The target was a NIPSNAP domain-containing protein.

Target sequence: MLYDVRTYECLPGTILMHLEIYEKHGKVPQSRALGTPLAYLIGETGNPNRYIHIWVYKNAADREERRNNMKADPEWQNYLKLSREAGYLIRQENQLMQNVDFYPHSMP

Starting minibinder sequence: MLVRIDMEFDRKNLDKIRSLLSRLREPFGDSFSYNVGESGDRVLLRVFAEIEDLPDDDAADEIEDAVSDALKKAGIDIEDVRMSVFVDFSDAQ

The two are predicted to dock like this:
Amino acid sequence: MLYDVRTYECLPGTILMHLEIYEKHGKVPQSRALGTPLAYLIGETGNPNRYIHIWVYKNAADREERRNNMKADPEWQNYLKLSREAGYLIRQENQLMQNVDFYPHSMP
Amino acid sequence: MLVRIDMEFDRKNLDKIRSLLSRLREPFGDSFSYNVGESGDRVLLRVFAEIEDLPDDDAADEIEDAVSDALKKAGIDIEDVRMSVFVDFSDAQ
Repeated sequence: MLYDVRTYECLPGTILMHLEIYEKHGKVPQSRALGTPLAYLIGETGNPNRYIHIWVYKNAADREERRNNMKADPEWQNYLKLSREAGYLIRQENQLMQNVDFYPHSMP
Repeated sequence: MLVRIDMEFDRKNLDKIRSLLSRLREPFGDSFSYNVGESGDRVLLRVFAEIEDLPDDDAADEIEDAVSDALKKAGIDIEDVRMSVFVDFSDAQ
């Protein structure tokens, strides 16, 4: 399994506003294309302007196919336009990861 | 925006790095910089670039897509690459 670990940072004080736009306009098209994320997390401690979400794929080819379907979706394109116009995002880091051998993949 | 890409390869791809760097000139131009290191049977390549692009949720993905294309053209199987992409566009806000 391939894990896409995505970390975003927003301008101070804007993260809830950014996530409201995502919930209204981005959640449905993204989950329709990619499935349910393994996790979608905001901070409990540490940097309050940072959030993380994790998506699981069979392999790189599966990820490429599902993400290409998402990018072609006009509803996702509309979300991206709203995100750009709001201007809350300031940093992003994506990291592709895999399970270690000594812990089994996935809990429901 | 400022871009950092970290890539990790199996040593069998070491001889393909020059071709990869040449192909990275298409998305990043002539002014990107890089470091190559080794750790065990892995090769580590870090690339730094500054590019003009729109800041949205897919900014790092557009960079990854461009790098993945360069990897394919250099003959490196994407399944053999561990990659992370970092973008900073705080100055664009």

All structures and substitution effects were computed by a predictive model, not measured.

## Trial 1

Substituting R to N at position 4 and D to E at position 56 was predicted to destabilize the complex greatly relative to the starting design, which remained the baseline. Binder D56 had lain against target L80 and R84, forming a salt bridge with the arginine. The longer E56 lost that bridge, and nearby binder D58 lost target W76, suggesting a displaced loop. Strand residue N4 gave up only a marginal contact with target E93.

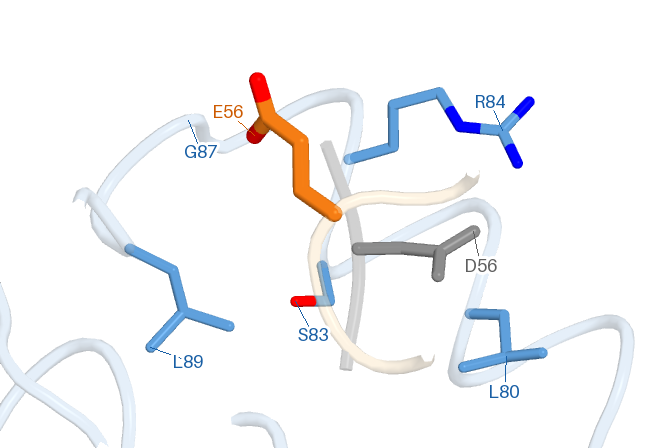
D to E at position 56 near target L80 and R84, with the old side chain gray, the new one orange and target residues blue. Each close-up shows one of several predicted models, with close polar atoms joined by dashes; the text goes by what most predictions agree on, which may be fewer bonds.

## Trial 2

With D to P at position 57 and E to I at position 64, predicted binding was stronger, and both substitutions entered the baseline. Loop residue D57 had hydrogen-bonded to target Y79 and S83. Proline lost those bonds but nestled among target Y8, Y79, L80, S83 and L89, a largely nonpolar site suited to its ring. In helix 2, I64 traded a salt bridge with target R63 for close contact with R63, N94 and L96. Either change could have supplied the gain.

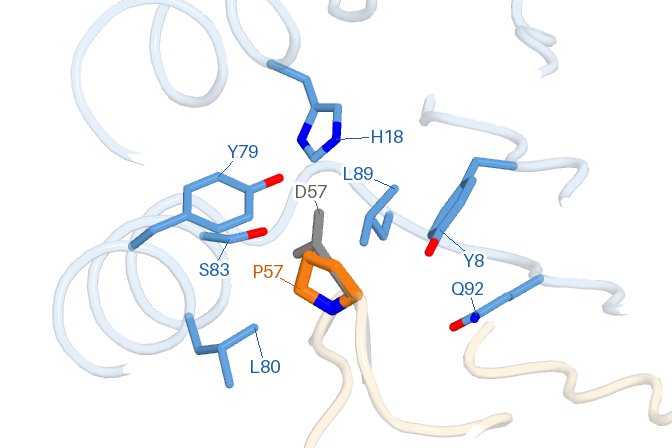
D to P at position 57, with target Y8, Y79, L80 and L89.

## Trial 3

A variant with D to H at position 56, E to D at 62, D to E at 65 and V to W at 87 was much less likely to bind, by the model. H56 lost the salt bridge to target R84, and the shorter D62 scarcely reached target K71, although E65 still paired with it. In strand 4, W87 spread across target L89 to Q92, but binder P57 lost contacts with Y8 and Q92, possibly through crowding.

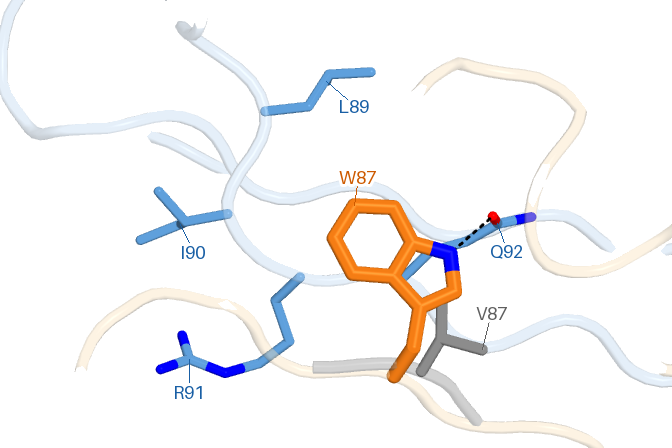
V to W at position 87, with target L89, I90, R91 and Q92.

## Trial 4

Predicted binding was far weaker after D to Y at position 56, A to E at 60, D to W at 61 and E to Y at 62. The model could not place this binder reliably. Baseline D61, in helix 2, had formed salt bridges with target R6, R63 and R67, while D56 and E62 had paired with target R84 and K71. Aromatic side chains could not supply those charges, and glutamate may have crowded target Q92 and N94, where binder A60 had rested.

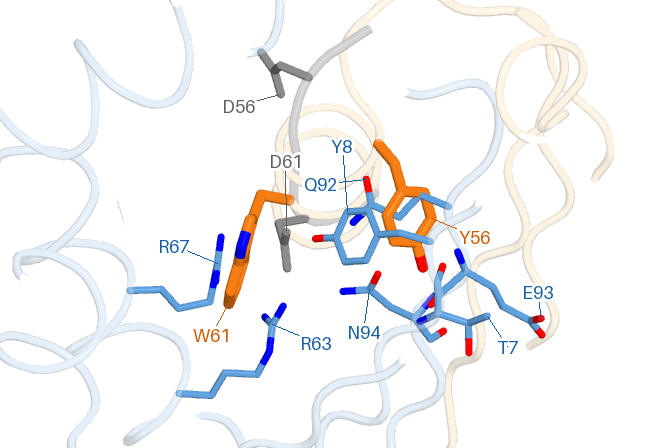
D to W at position 61 and D to Y at 56, laid onto the baseline pose, with target R63, R67 and Q92.

## Trial 5

D to E at position 56, with I to L at position 78, was predicted to destabilize the complex. E56 again failed to keep the salt bridge to target R84, suggesting that aspartate's shorter reach suited this loop. Binder L78 touched target A60 as isoleucine had, although neighboring binder E79 lost contacts with target A60 and A61.

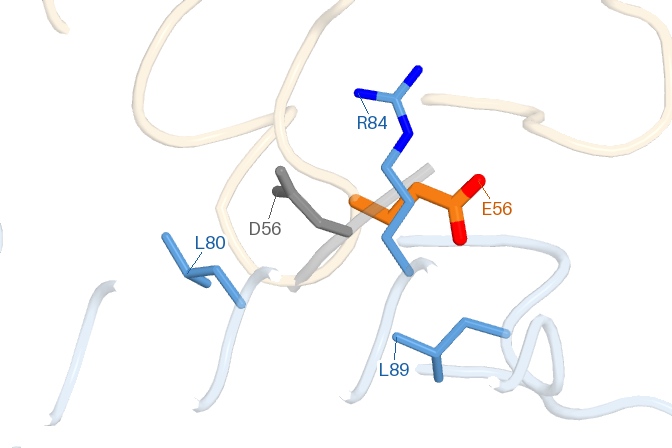
D to E at position 56, with target L80, R84 and L89.

## Trial 6

The model rated a variant with D to A at position 58 and D to W at position 61 much less likely to bind, and gave it no dependable position. Loop residue D58 had paired with target R67 and hydrogen-bonded to W76. Removing both aspartates probably left the target's R6, R63 and R67 cluster short of countercharge.

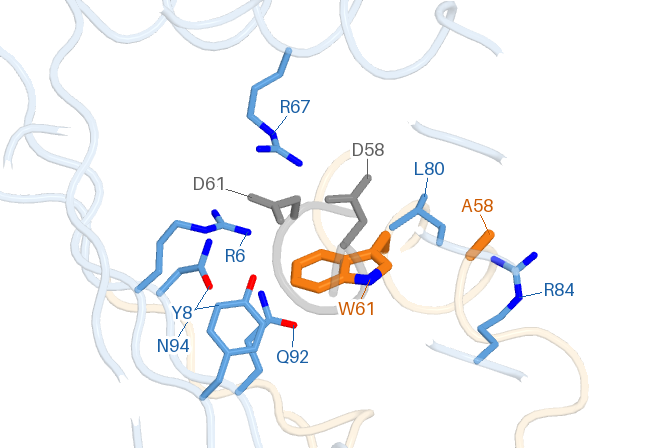
D to W at position 61 and D to A at 58, laid onto the baseline pose, with target R6 and R67.

## Trial 7

Combining D to K at position 56, P to S at 57, E to Q at 79 and M to Y at 83 greatly weakened predicted binding. The binding geometry became uncertain, so new contacts could not be assigned. Lysine might have repelled target R84, and serine offered less nonpolar surface than proline. Binder E79 and M83 had hydrogen-bonded to the target backbone, at A60 and A61 and at L96, respectively.

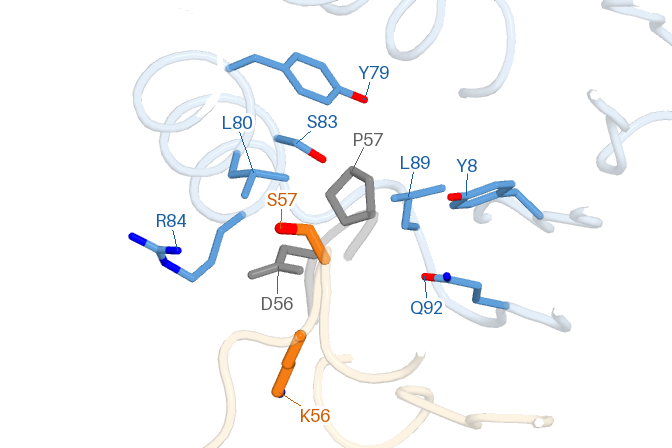
P to S at position 57 and D to K at 56, with target Y8, Y79 and R84.

## Trial 8

D to S at position 58, K to A at 72, F to Q at 86 and D to P at 88 were predicted to destabilize the complex severely. S58 kept target L80 but lost R67 and W76. Salt bridges from binder K72 to target E64 and from binder D88 to target R91 also disappeared. Q86 hydrogen-bonded to target E93 but no longer lay against R91. The losses were too widespread to single one out.

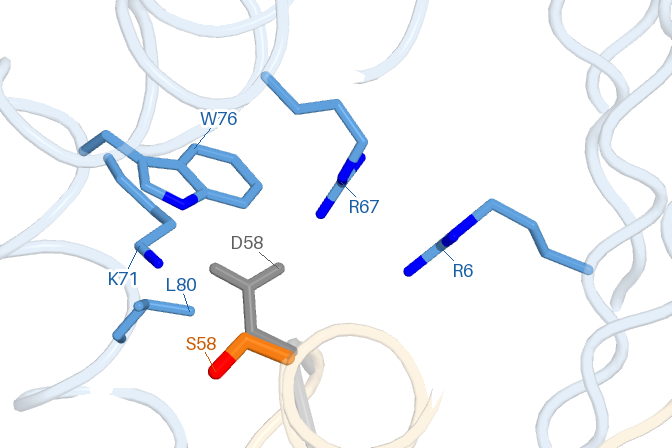
D to S at position 58, with target R67, W76 and L80.

## Trial 9

With D to F at position 61 and D to N at position 88, the design was far less likely to bind, by the model. No reliable arrangement emerged. Both substitutions removed acids that had paired with target arginines, and phenylalanine was probably a poor match for the charged site around R6, R63 and R67.

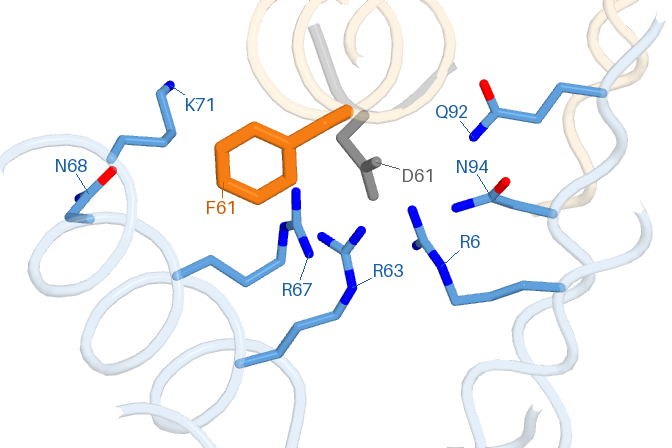
D to F at position 61, laid onto the baseline pose, with target R6, R63 and R67.

## Trial 10

Predicted binding fell sharply with P to W at position 55, D to G at 61, I to E at 64 and D to N at 65. Placement was again uncertain. Binder P55 had only grazed target R84, but the other substitutions removed helix 2 side chains that had engaged the target's arginine cluster, L96 and K71. Since glycine adds no bulk, lost charge was a plausible common factor among the position 61 variants.

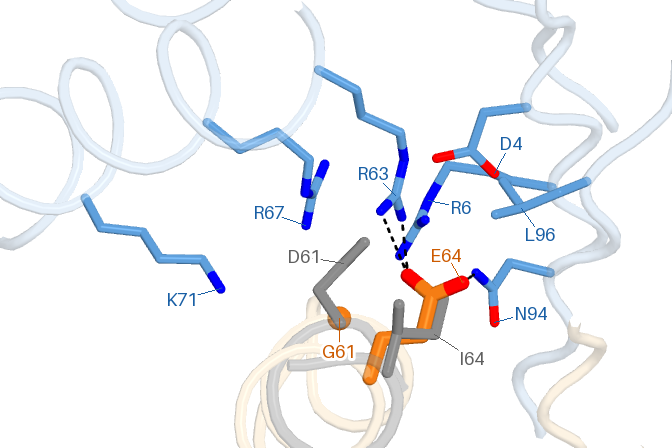
D to G at position 61 and I to E at 64, with target R6, R63, R67 and L96.

## Trial 11

E to Q at both positions 62 and 79 weakened predicted binding. Binder E62 had paired with target K71, and loop residue E79 had hydrogen-bonded to the backbone of target A60 and A61. Neither glutamine held a persistent contact. Because shape changed little, charge probably mattered at one or both sites.

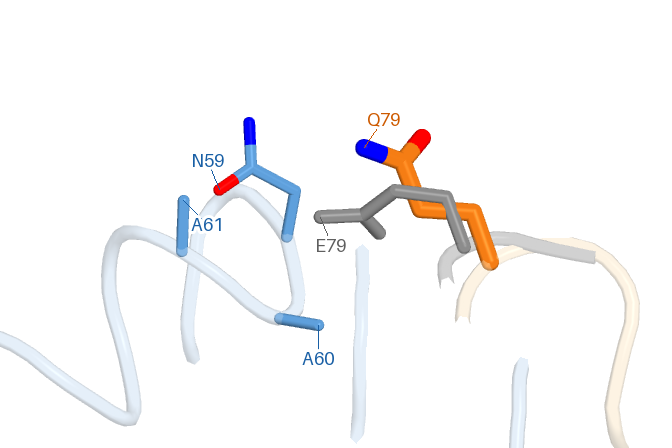
E to Q at position 79, with target N59, A60 and A61.

## Trial 12

V to T at position 85 and F to Y at position 86 made the design less likely to bind, by the model. In strand 4, T85 kept the backbone hydrogen bond to target N94. Y86 hydrogen-bonded to target R91 but lost phenylalanine's contact with E93, and binder F89 lost R91. The new polar bond apparently did not offset the looser fit.

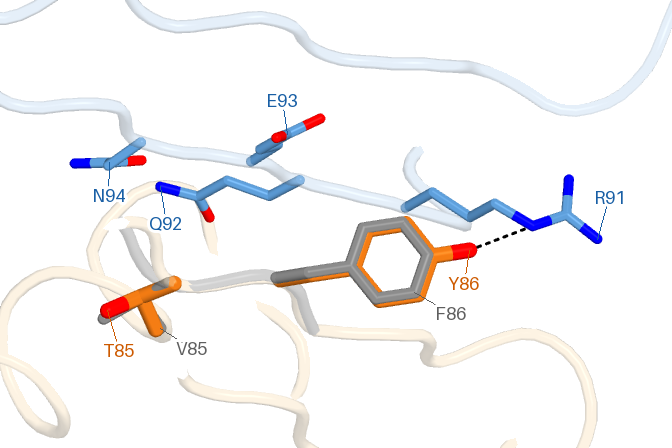
F to Y at position 86 and V to T at 85, with target R91, E93 and N94.

## Trial 13

A large destabilization was predicted for A to H at position 59 with F to L at position 89. Binder F89, just beyond strand 4, had covered target L89, I90 and R91, whereas the smaller leucine retained only I90. H59, in helix 2, formed a backbone hydrogen bond to target Q92, but binder L54 and D56 lost target R84. Either disturbance could have contributed.

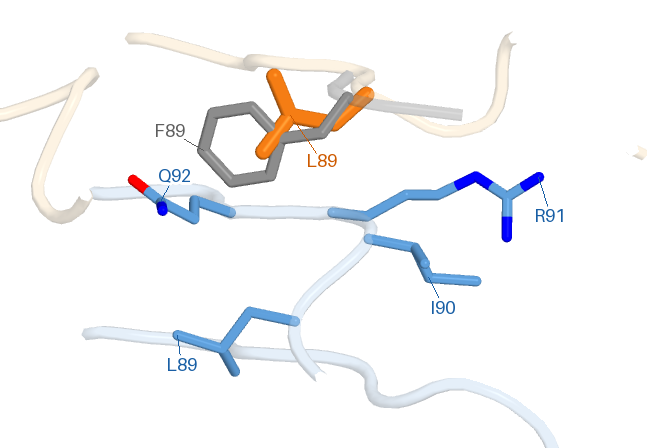
F to L at position 89, with target L89, I90 and R91.

## Trial 14

L to E at position 54, I to L at 78, E to D at 79 and S to T at 84 were predicted to stabilize the complex, and all entered the baseline. Binder T84 added contact with target E93 to that with Q95, and binder D65 gained a salt bridge to target R63. L78 and D79 still engaged target A60, while E54 only brushed target R84 and binder P57 lost some contacts. These mixed changes did not identify the source of the gain.

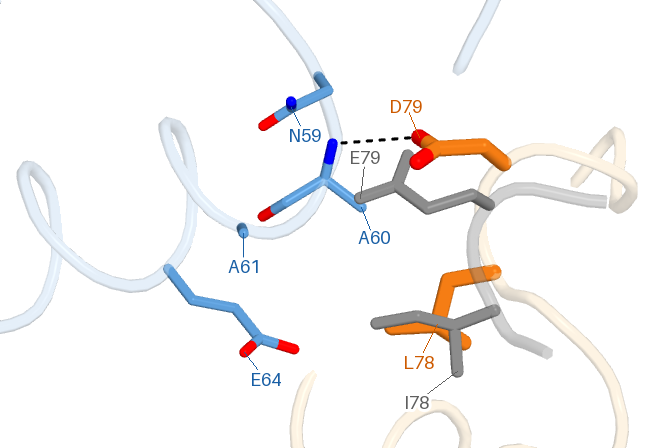
E to D at position 79 and I to L at 78, with target N59, A60 and A61.

## Trial 15

Predicted binding was weaker with D to T at position 77 and V to I at position 87. Neither residue at binder position 77 touched the target consistently. I87 kept the backbone hydrogen bond to target Q92 but lost valine's snug contact with it, and binder D56 and A60 lost their bonds to Q92. Even a little extra bulk may have fitted poorly here.

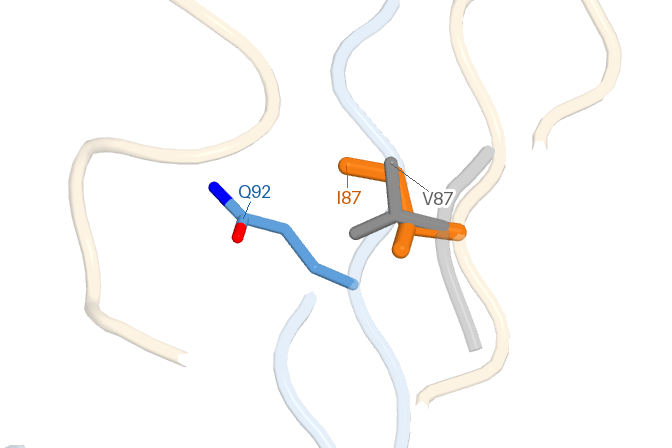
V to I at position 87, with target Q92.

## Trial 16

L to I at position 78, D to E at 79, M to L at 83 and F to W at 86 were together predicted to destabilize the complex. The two reversions preserved contact with target A60, and binder L83 gained contact with target L96. However, W86 only skimmed target R91 and E93, and binder D65 lost target R63. The larger ring may have suited the strand surface less well.

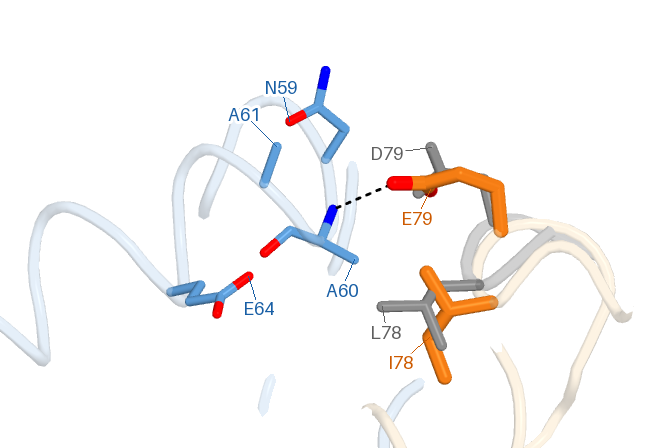
D to E at position 79 and L to I at 78, with target N59, A60 and A61.

## Trial 17

By the model, binding was much less likely after D to Q at position 58, K to Q at 72, D to E at 88 and Q to L at 93. Q58 kept its hydrogen bond to target W76 but lost the salt bridge to R67, and binder Q72 no longer paired with target E64. E88 retained target R91, while L93 lost contact with target L11. As in trial 8, neutralizing positions 58 and 72 was a plausible cause.

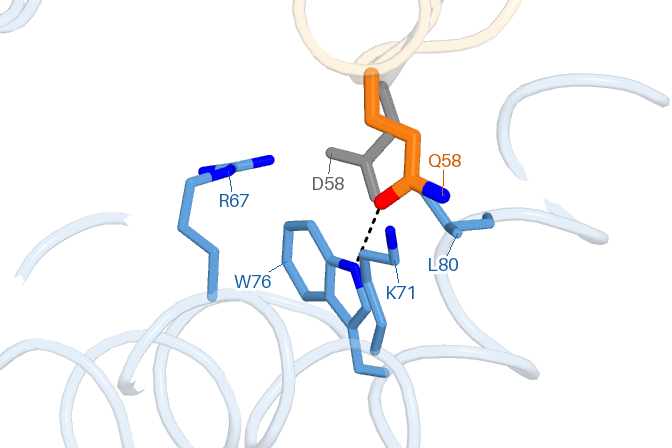
D to Q at position 58, with target R67, W76 and L80.

## Trial 18

D to G at position 56 and M to R at position 83 reduced predicted binding. Both binder residues kept their backbone hydrogen bonds, to target Q92 and L96 respectively, but glycine could not pair with target R84. Binder D58 paired with R84 instead and left R67 and W76, suggesting that D56 had helped organize the loop.

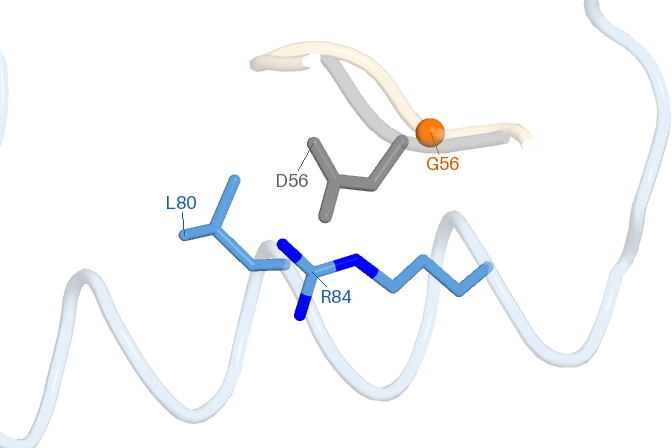
D to G at position 56, with target L80 and R84.

## Trial 19

Predicted binding was stronger with D to L at position 53, I to M at 76, R to L at 82 and M to L at 83, and all entered the baseline. Binder loop positions 53 and 76 stayed clear of the target. In strand 4, L82 only grazed target L96, and L83 kept the backbone bond to it. Elsewhere, binder R4 gained a salt bridge to target E93 and binder D56 touched target L80, while other contacts lapsed. The substituted residues' own contacts did not explain the gain.

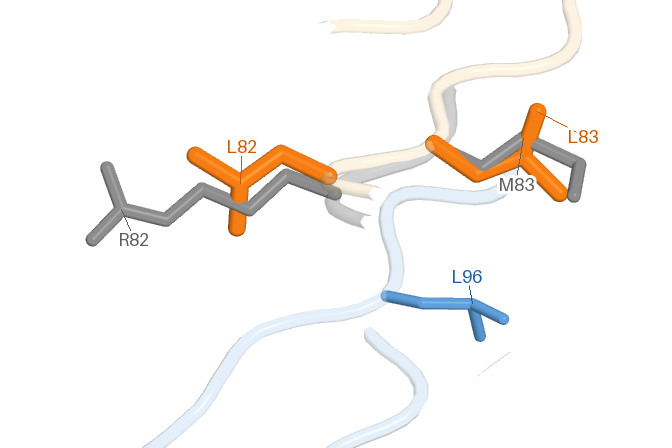
M to L at position 83 and R to L at 82, with target L96.

## Final design

The best design combined the substitutions from trials 2, 14 and 19. It was predicted to bind far more strongly than the starting design, with a confidently modelled interface.

Final sequence: MLVRIDMEFDRKNLDKIRSLLSRLREPFGDSFSYNVGESGDRVLLRVFAEIELEPDPDAADEIIDAVSDALKKAGMDLDDVLLTVFVDFSDAQ

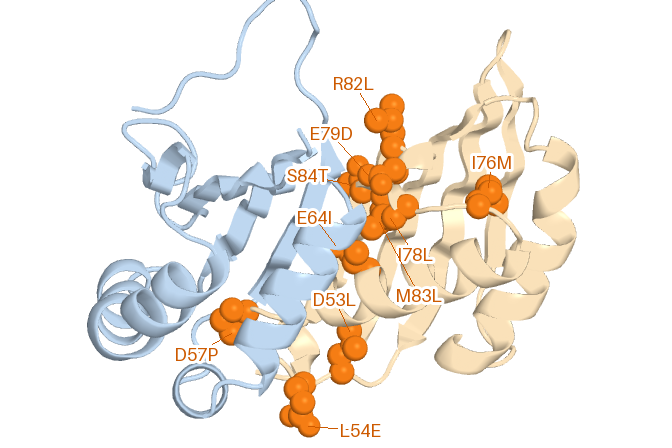
The final complex, with the target pale blue, the binder pale orange and side chains that differ from the start as orange spheres.

## What the predictions favored

Because substitutions were always combined, these preferences were inferred from recurring patterns. The predictions favored an acidic binder loop and helix facing the target's basic residues: D56 at R84, D58 at R67 and W76, D61 at R6, R63 and R67, and E62 and D65 at K71. Opposite charge suited binder K72, which faced target E64, and an acid at position 79 held the backbone of target A60. Nonpolar side chains were favored at P57, among target Y8, Y79, L80 and L89, and at I64, beside target R63 and N94.

Binder positions 83, 85, 87 and 89 paired through the backbone with target L96, N94, Q92 and I90. Along this stretch, the predictions favored compact valine at 87, phenylalanine at 86 and 89, and an acid at 88 against target R91. They argued against removing the acids at 56, 58 and 61, lengthening D56 even to glutamate, enlarging residues 86 or 87, and neutralizing the partners of the target's charged side chains.